# Swap by swap: a nanobody against holo-[acyl-carrier-protein] synthase

The target was holo-[acyl-carrier-protein] synthase from unclassified Gammaproteobacteria.

Target sequence: MIYGIGSDIVKISRIKKIFDIYSDNFAIRILLKEELIKFYESNNKVRFLAMRFAAKEAIVKAMGTGLSKGIWLKDIGIDQDDKGKPFVIFSDKGMKIKESLGIGSSYISLSDDDGLVVAFSVLMSLGKR

Starting nanobody, numbered sequentially rather than by an antibody scheme: QVQLVESGGGLVQAGGSLRLSCAASESLSGFDVVGWFRQAPGPEREFVATITWSDGIAYYRNSVKGRFTISRDNAKNTVYLQMNNMKPEDTAVYYCAAIGPLDLRPLEPRIYWGQGTQVTVSS

This is the structural model for those sequences.
């Protein structure tokens, strides 16, 4: 059963303006440790941040909590499997909140074109036991 | 509320140099970023150079790297922009900005602007 869905659209130029001002401090504010490693290796840091920001916003919307359970964008991350498919990861705090809400599997899809990033998330309920 | 006053603008020949100063009415230590933006005729101000206040690391727009240098004097609450080998494309109103901690919701920095100083580079 679906727990929630969320989507977000981000202009890459909006992220560029923030990155021009704050540089790495913006990345440090929103990325998990695992994501920061990939950020420093990225050839297109602005696009990397835009993709992550959109994904994190979509997932927060799908959780339906906003920031009311103390979850921050830094508690939600995106990684890739062996086939390059994106999947959701959580900090220790993020995982505890996810479990307390009864959220099971978490899915994310991303696309970018013409200076826009679109993210879409589906969160599944754990189901009754 | 911090007040920012720019000085040092004016007319310069291509290849010449100018030094801009920005004096703050109070300590800049409460800000994350301080720096310079410019606006040529058109709707948007563009990033030129900034200092992250906590570590003093400077960042530059690609088109000014190697020609412009940002520096600070913490004791005088002043930020400088040394502009060398100036080109006609550098013609703009230059604004000093002091920028507070980043809010993520909404994703909008709180920016305090100076009044601007005109820089004109003749060919």
């Amino acid at each position: 059963m679906i727990y929630g869905i969320g989507s977000d659209i981000v202009k890459i130029s909006r992220i560029k303006k923030i990155f021009d001002i704050y540089s790495d401090n913006f990345a440090i504010r929103i990325l998990l440790k695992e994501e920061l490693i990939k950020f420093y290796e990225s050839n297109n840091k602005v696009r990397f941040l835009a993709m992550r920001f959109a994904a994190k916003e979509a997932i927060v919307k799908a959780m339906g909590t906003g920031l009311s359970k103390g979850i921050w964008l830094k508690d939600i991350g995106i990684d890739q499997d062996d086939k390059g498919k994106p999947f959701v990861i959580f900090s220790d705090k993020g995982m505890k909140i996810k479990e307390s809400l009864g959220i099971g599997s978490s899915y994310i899809s991303l696309s970018d074109d013409d200076g826009l990033v679109v993210a879409f998330s589906v969160l599944m309920s754990l189901g009754k036991r | 509320q911090v007040q920012l006053v720019e000085s040092g603008g004016g007319l310069v020949q291509a290849g010449g140099s100018l030094r801009l100063s920005c004096a703050a009415s109070e300590s800049l230590s409460g800000f994350d970023v301080v720096g310079w933006f410019r606006q040529a005729p058109g709707p948007e101000r563009e990033f030129v150079a900034t200092i992250t206040w906590s570590d003093g690391i400077a960042y530059y727009r690609n088109s000014v790297k190697g020609r412009f240098t940002i520096s600070r004097d913490n004791a005088k609450n002043t930020v400088y922009l040394q502009m060398n080998n100036m080109k006609p494309e550098d013609t703009a109103v230059y604004y000093c900005a002091a920028i507070g901690p980043l809010d993520l919701r909404p994703l909008e920095p709180r920016i305090y602007w100076g009044q601007g100083t005109q820089v004109t580079v003749s060919s």

Structures and binding changes alike came from a model's predictions for each variant, not from measurements.

## Round 1: I99->L and L102->W

Once I99->L and L102->W were in place, the nanobody was predicted to bind far more loosely. Both sat in its CDR3 loop, where I99 had rested against target I21 and Y22, and L102 against target I18, Y22 and F26, with a backbone hydrogen bond to R29. The variant could not be placed reliably. Tryptophan may have been too bulky, or leucine's different branching a poor fit. The starting design remained the current lead.

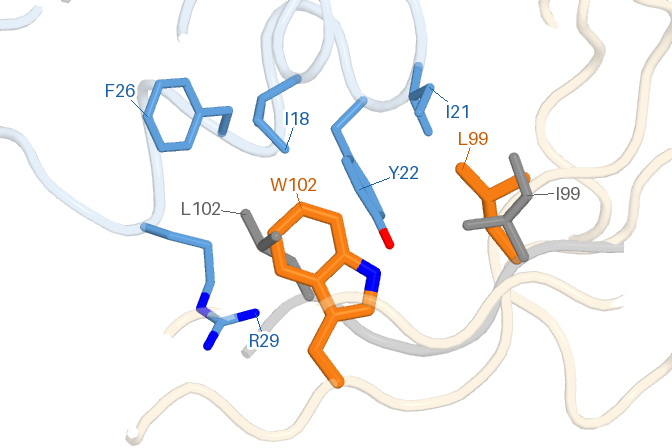
I99->L and L102->W overlaid on the earlier pose, with old side chains gray, new ones orange, and target I18, I21, Y22, F26 and R29 blue. In every panel, a dashed line is a polar contact in that particular model; the description keeps to bonds found in a majority of the models.

## Round 2: V33->I and I99->P

V33->I with I99->P appeared to impair predicted binding severely. The binder's V33, in CDR1, had shared target I21 and Y22 with I99, and no convincing complex emerged after the swaps. Proline restricts the backbone and could have bent the base of CDR3, though its effect was not tested alone.

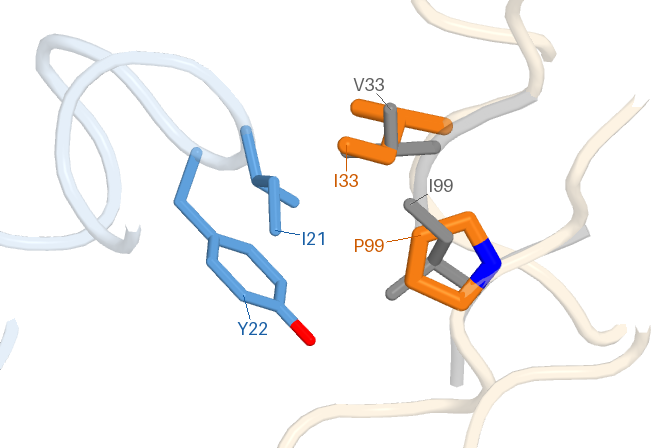
V33->I and I99->P overlaid on the earlier pose, beside target I21 and Y22.

## Round 3: V33->M and P109->L

The V33->M and P109->L variant was predicted to leave the nanobody far better able to bind. Both positions kept their partners: M33 lay against target I21 and Y22, and L109, in CDR3, against target I18 and Y22. Flexible methionine and longer leucine plausibly fitted this hydrophobic helical surface more closely.

Elsewhere, binder D32 gained a hydrogen bond to target Y22 and a salt bridge to R29, and binder L104 reached target F26. The binder gave up Y59's contact with target S23, along with backbone hydrogen bonds from G100 and L102. This variant became the current lead.

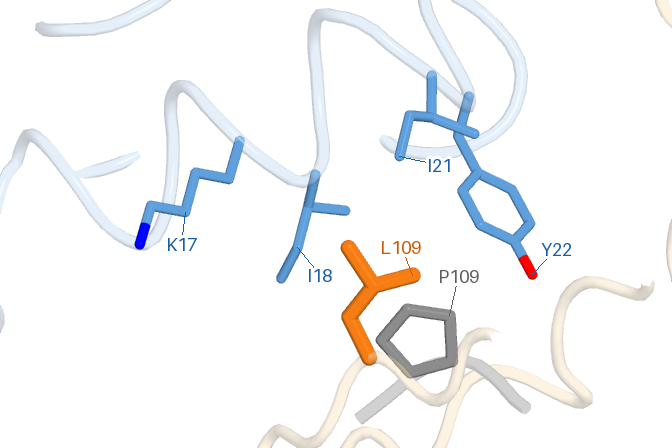
P109->L beside target K17, I18, I21 and Y22.

## Round 4: M33->V and L107->E

Carrying M33->V and L107->E, the binder was expected to attach far less firmly. The first swap restored the shorter valine beside target I21 and Y22. The second put a charge where CDR3's L107 had nestled among target I18, F26 and F53. No dependable structure resulted, but burying a carboxylate among such oily side chains is usually costly. Both swaps were dropped.

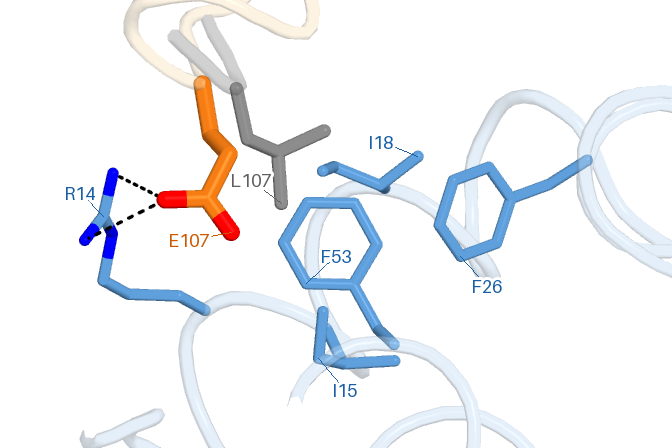
L107->E among target R14, I15, I18, F26 and F53.

## Round 5: L104->N and L107->M

Predicted binding after L104->N and L107->M was sharply reduced. In CDR3, L104 had covered target F26, I30 and L73, next to the patch held by L107, and the variant's placement was uncertain. Polar asparagine probably suited that surface poorly, while methionine may not have reproduced leucine's fit. The current lead stayed.

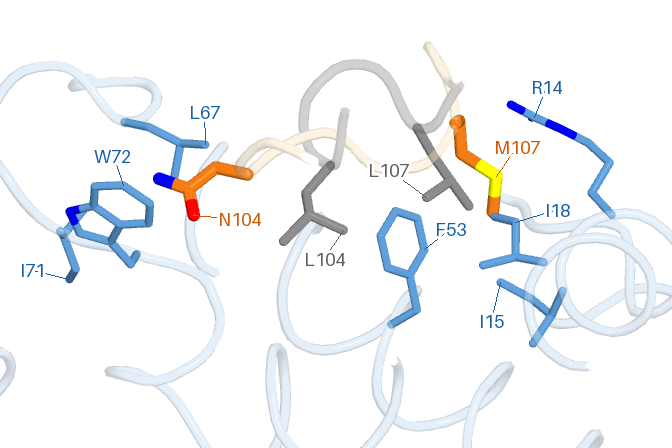
L104->N and L107->M with target R14, I15, I18, F53, L67, I71 and W72.

## Round 6: D32->S, L104->Y, L107->F and I111->F

Once these swaps were made, the modelled binder held the target far more loosely. Serine removed the charge that D32 had paired with target R29. Aromatic rings replaced both leucines around target F26, as well as CDR3's I111, which had only grazed target I21. Crowding was possible, but without a trustworthy complex the causes could not be separated. None of the swaps was kept.

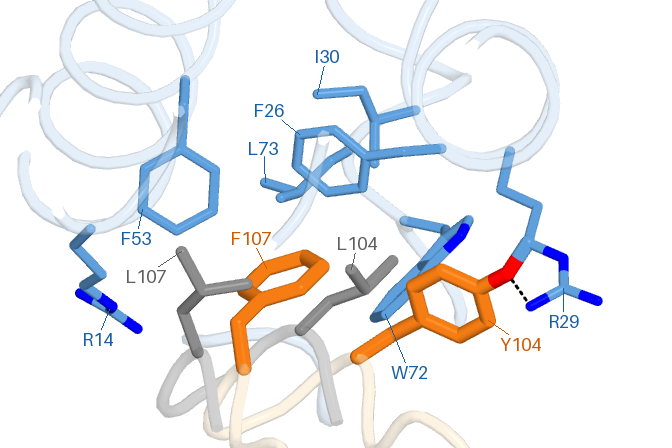
L104->Y and L107->F near target R14, F26, R29, I30, F53, W72 and L73.

## Round 7: D32->V, M33->E, R105->N and L107->M

Together, these swaps appeared to weaken computed binding greatly. They removed the binder's side of the salt bridges from D32 to target R29 and from CDR3's R105 to target E57. They also put an acid where M33 had met target I21 and Y22, and altered L107 again. Any of these could explain why no clear binding arrangement emerged, and the current lead stood.

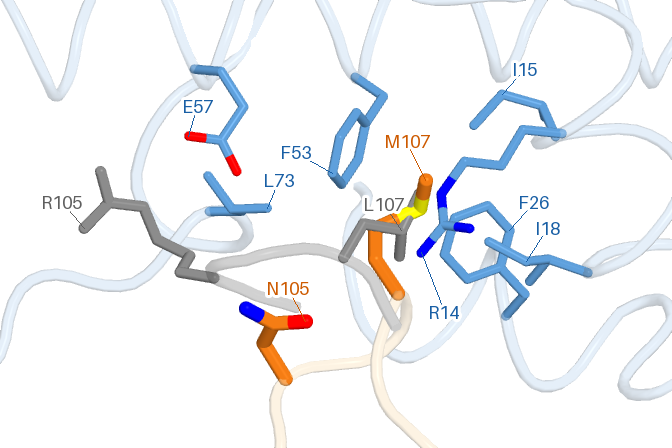
R105->N and L107->M with target R14, I15, I18, F26, F53, E57 and L73.

## Round 8: I99->V, R105->T, L109->A and I111->M

This set of CDR3 swaps was predicted to leave the nanobody much less able to bind. Valine and alanine shortened side chains that had together covered target I18, I21 and Y22, and threonine could not replace arginine's salt bridge to target E57. Binder I111 had been peripheral. The new contacts were unresolved, but lost packing and charge pairing seemed likely causes. The variant was set aside.

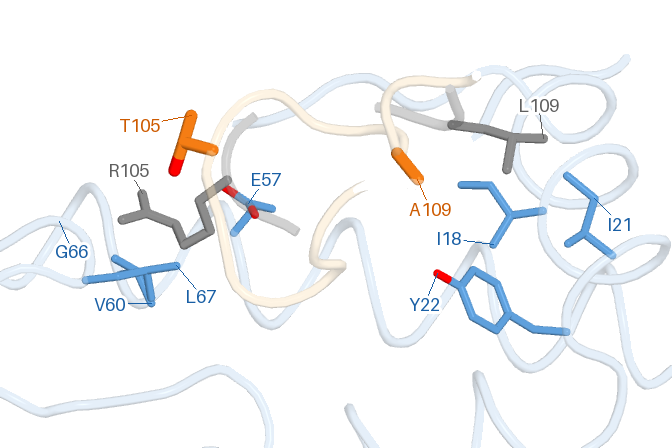
R105->T and L109->A with target I18, I21, Y22, E57, V60, G66 and L67.

## Round 9: L102->W and L109->I

With L102->W and L109->I, the binder was expected to attach much less firmly. Both leucines had touched target I18 and Y22, with L102 also reaching F26, and their replacements gave no reliable pose. Tryptophan's bulk was again a suspect, although isoleucine, which branches closer to the backbone, could also have spoiled the fit. Neither was carried forward.

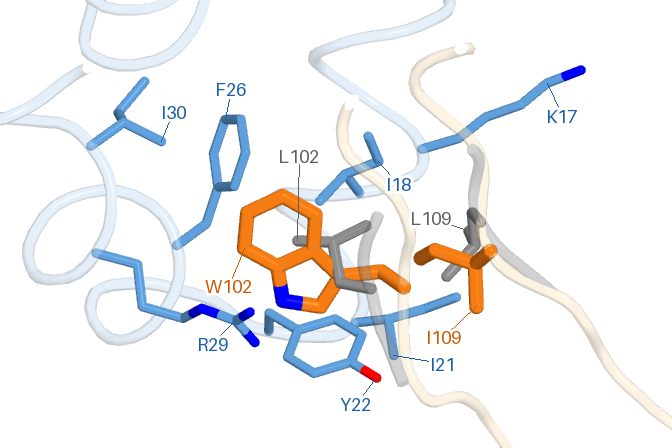
L102->W and L109->I beside target K17, I18, I21, Y22, F26, R29 and I30.

## Round 10: D32->W and L104->D

Computed binding after D32->W and L104->D fell steeply. The binder lost an acid beside the target's positive R29 and gained one where L104 had met hydrophobic target F26, I30 and L73. The chemistry looked mismatched at both sites, though the structure was too uncertain to confirm it. The current lead was unchanged.

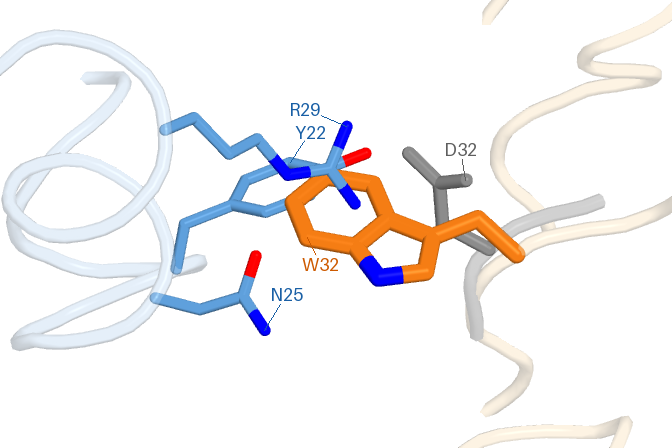
D32->W overlaid on the earlier pose, near target Y22, N25 and R29.

## Round 11: D32->E, G100->N, P101->M and R110->L

Once these swaps were introduced, the nanobody was predicted to bind more tightly. Its E32 kept the hydrogen bond to target Y22 and the salt bridge to R29. In CDR3, P101 had only brushed target Y22, whereas M101 made a backbone hydrogen bond to it and lay against Y22, F26 and R29. Binder N100 remained marginal, and position 110 had no lasting contact before or after.

The pose shifted. Framework residue F47 met target D20 and I21, CDR2's T50 hydrogen-bonded to the backbone of target I21, and binder L102 lost its packing. Methionine seemed to take over part of that leucine's job, though no single swap could be credited. The whole set entered the current lead.

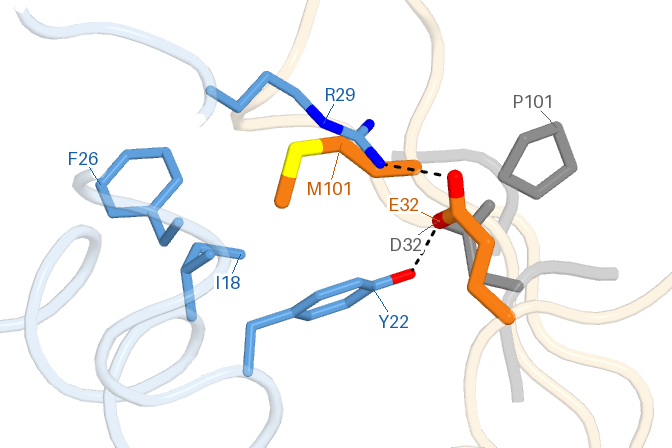
D32->E and P101->M beside target I18, Y22, F26 and R29.

## Round 12: E32->W, T52->Q, Y59->T and M101->Y

These swaps appeared to damage predicted binding badly. Tryptophan could not preserve E32's salt bridge to target R29, and a rigid tyrosine replaced the methionine fitted against target Y22, F26 and R29. In CDR2, Y59 had touched target S23 and hydrogen-bonded to N25, which binder T52 barely reached. No credible complex showed which change mattered most, and all were discarded.

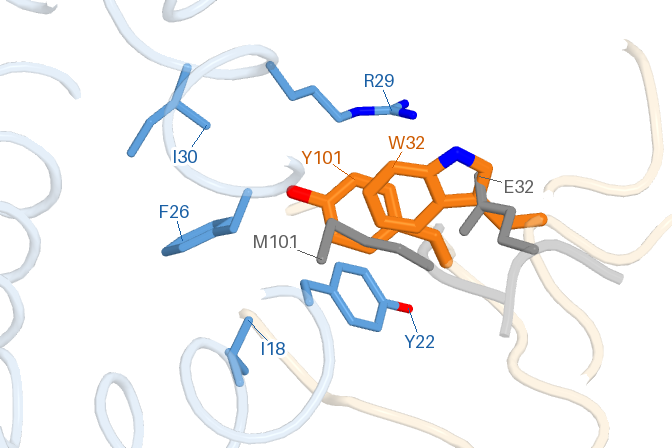
E32->W and M101->Y with target I18, Y22, F26, R29 and I30.

## Round 13: E32->D and M101->P

The E32->D and M101->P variant was predicted to be far less able to bind. It shortened the acid facing target R29 and removed methionine's reach across target Y22 and F26, leaving no well-defined pose. Both restored residues had served in earlier leads, but now they accompanied binder N100 and L110, suggesting that their value depended on the rest of the loop. The current lead kept E32 and M101.

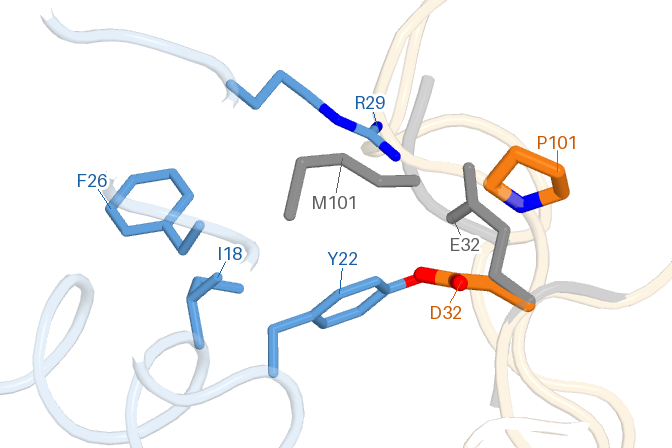
E32->D and M101->P overlaid on the earlier pose, beside target I18, Y22, F26 and R29.

## Round 14: L104->I and P106->R

Carrying L104->I and P106->R, the binder was expected to attach more firmly. Its L104 had by now been only skimming target L67, whereas I104 settled against target F26, R29 and I30. Further along CDR3, P106 had leaned on target F53, while R106 made a backbone hydrogen bond to target R14.

Binder R105 regained its salt bridge to target E57, and M101 lost contact with target F26 and R29. Removing proline may have let the loop reseat itself, since the new arginine showed no salt bridge of its own. This became the current lead.

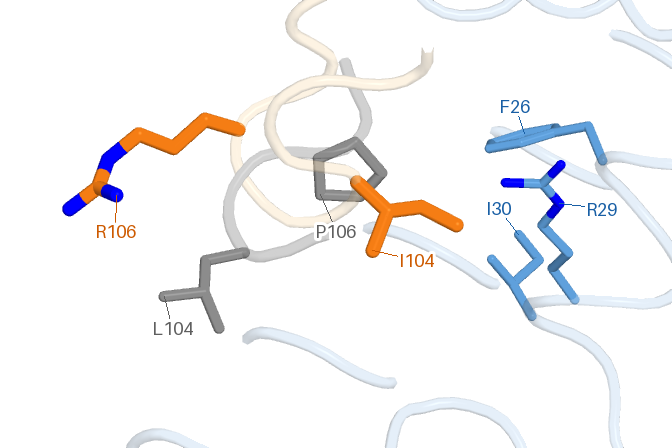
L104->I and P106->R with the old binder overlaid on the new pose, near target F26, R29 and I30.

## Round 15: T52->S and L109->E

Modelled binding after T52->S and L109->E was greatly reduced. Binder T52 had made no consistent contact, while L109 had covered target I18. A charge against that hydrophobic side chain was therefore the likelier problem, although the variant could not be positioned with confidence. Neither swap was retained.

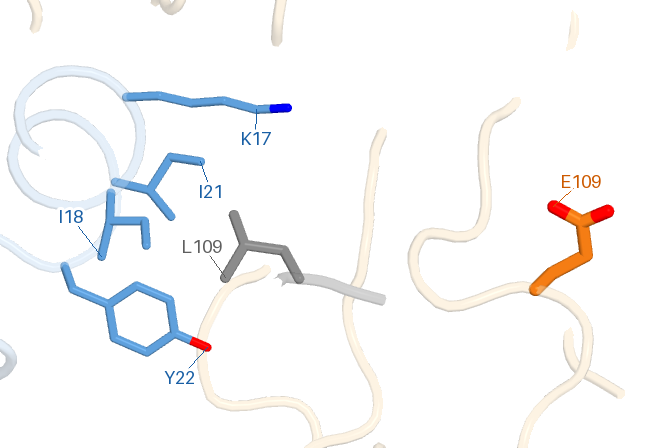
L109->E overlaid on the earlier pose, beside target K17, I18, I21 and Y22.

## Round 16: T50->D and L109->I

Once T50->D and L109->I were in place, the nanobody was predicted to bind far more loosely. Its T50 had rested on target I21 and hydrogen-bonded to that residue's backbone. In a different pose, D50 instead touched and hydrogen-bonded to target Y22 and formed a salt bridge with R29, while binder I109 still met target I18. The new acid may have drawn the binder into a poorer overall arrangement despite attractive local contacts. The current lead stayed.

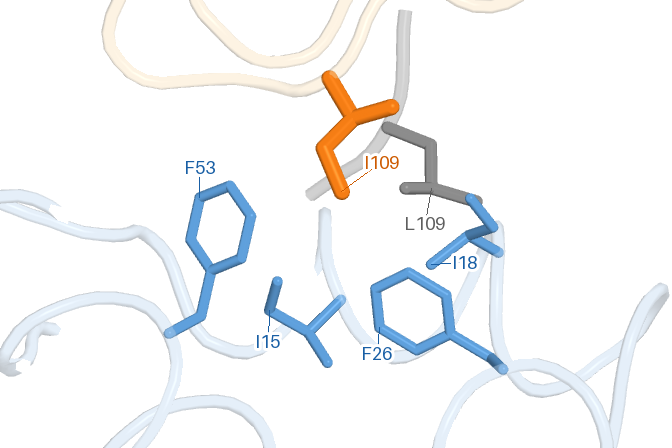
L109->I with the old binder overlaid on the new pose, near target I15, I18, F26 and F53.

## The final design

The best design came from round 14, with a confidently modelled interface and far better predicted binding than the start. It carried D32->E, V33->M, G100->N, P101->M, L104->I, P106->R, P109->L and R110->L.

Final sequence: QVQLVESGGGLVQAGGSLRLSCAASESLSGFEMVGWFRQAPGPEREFVATITWSDGIAYYRNSVKGRFTISRDNAKNTVYLQMNNMKPEDTAVYYCAAINMLDIRRLELLIYWGQGTQVTVSS

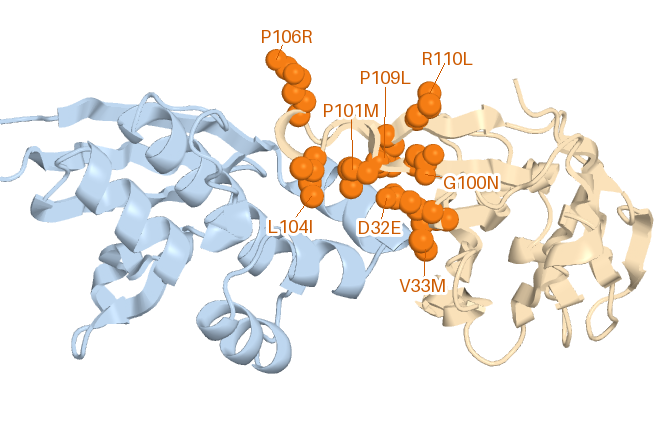
The final complex, with the target pale blue, the binder pale orange and side chains that differ from the start as orange spheres.

## What this target wants from a binder

The predictions favored aliphatic side chains over the target's hydrophobic helices. Binder M33, I99 and M101 covered the area around target I21 and Y22, supported by framework F37 and F47 and by T50's hydrogen bond. Binder L109 covered target I18, I104 met target F26 and I30, and L107 sat among target I15, I18, F26 and F53.

Around that core, they favored complementary charges: an acid at binder position 32 for target R29 and Y22, glutamate in the final setting, and arginine at 105 for target E57. Every predicted gain also replaced a CDR3 proline, at 109, 101 or 106, hinting that the loop benefited from freedom to adjust.

The predictions disfavored variants with polar or acidic residues at binder positions 33, 104, 107 or 109, aromatic rings at 101, 102, 104 or 107, aspartate at 50, or no charge at 32 or 105. Even conservative swaps such as L107->M and L109->I appeared only in much weaker predicted binders. Because swaps always came in groups, these patterns are better evidence about combinations than about any one residue.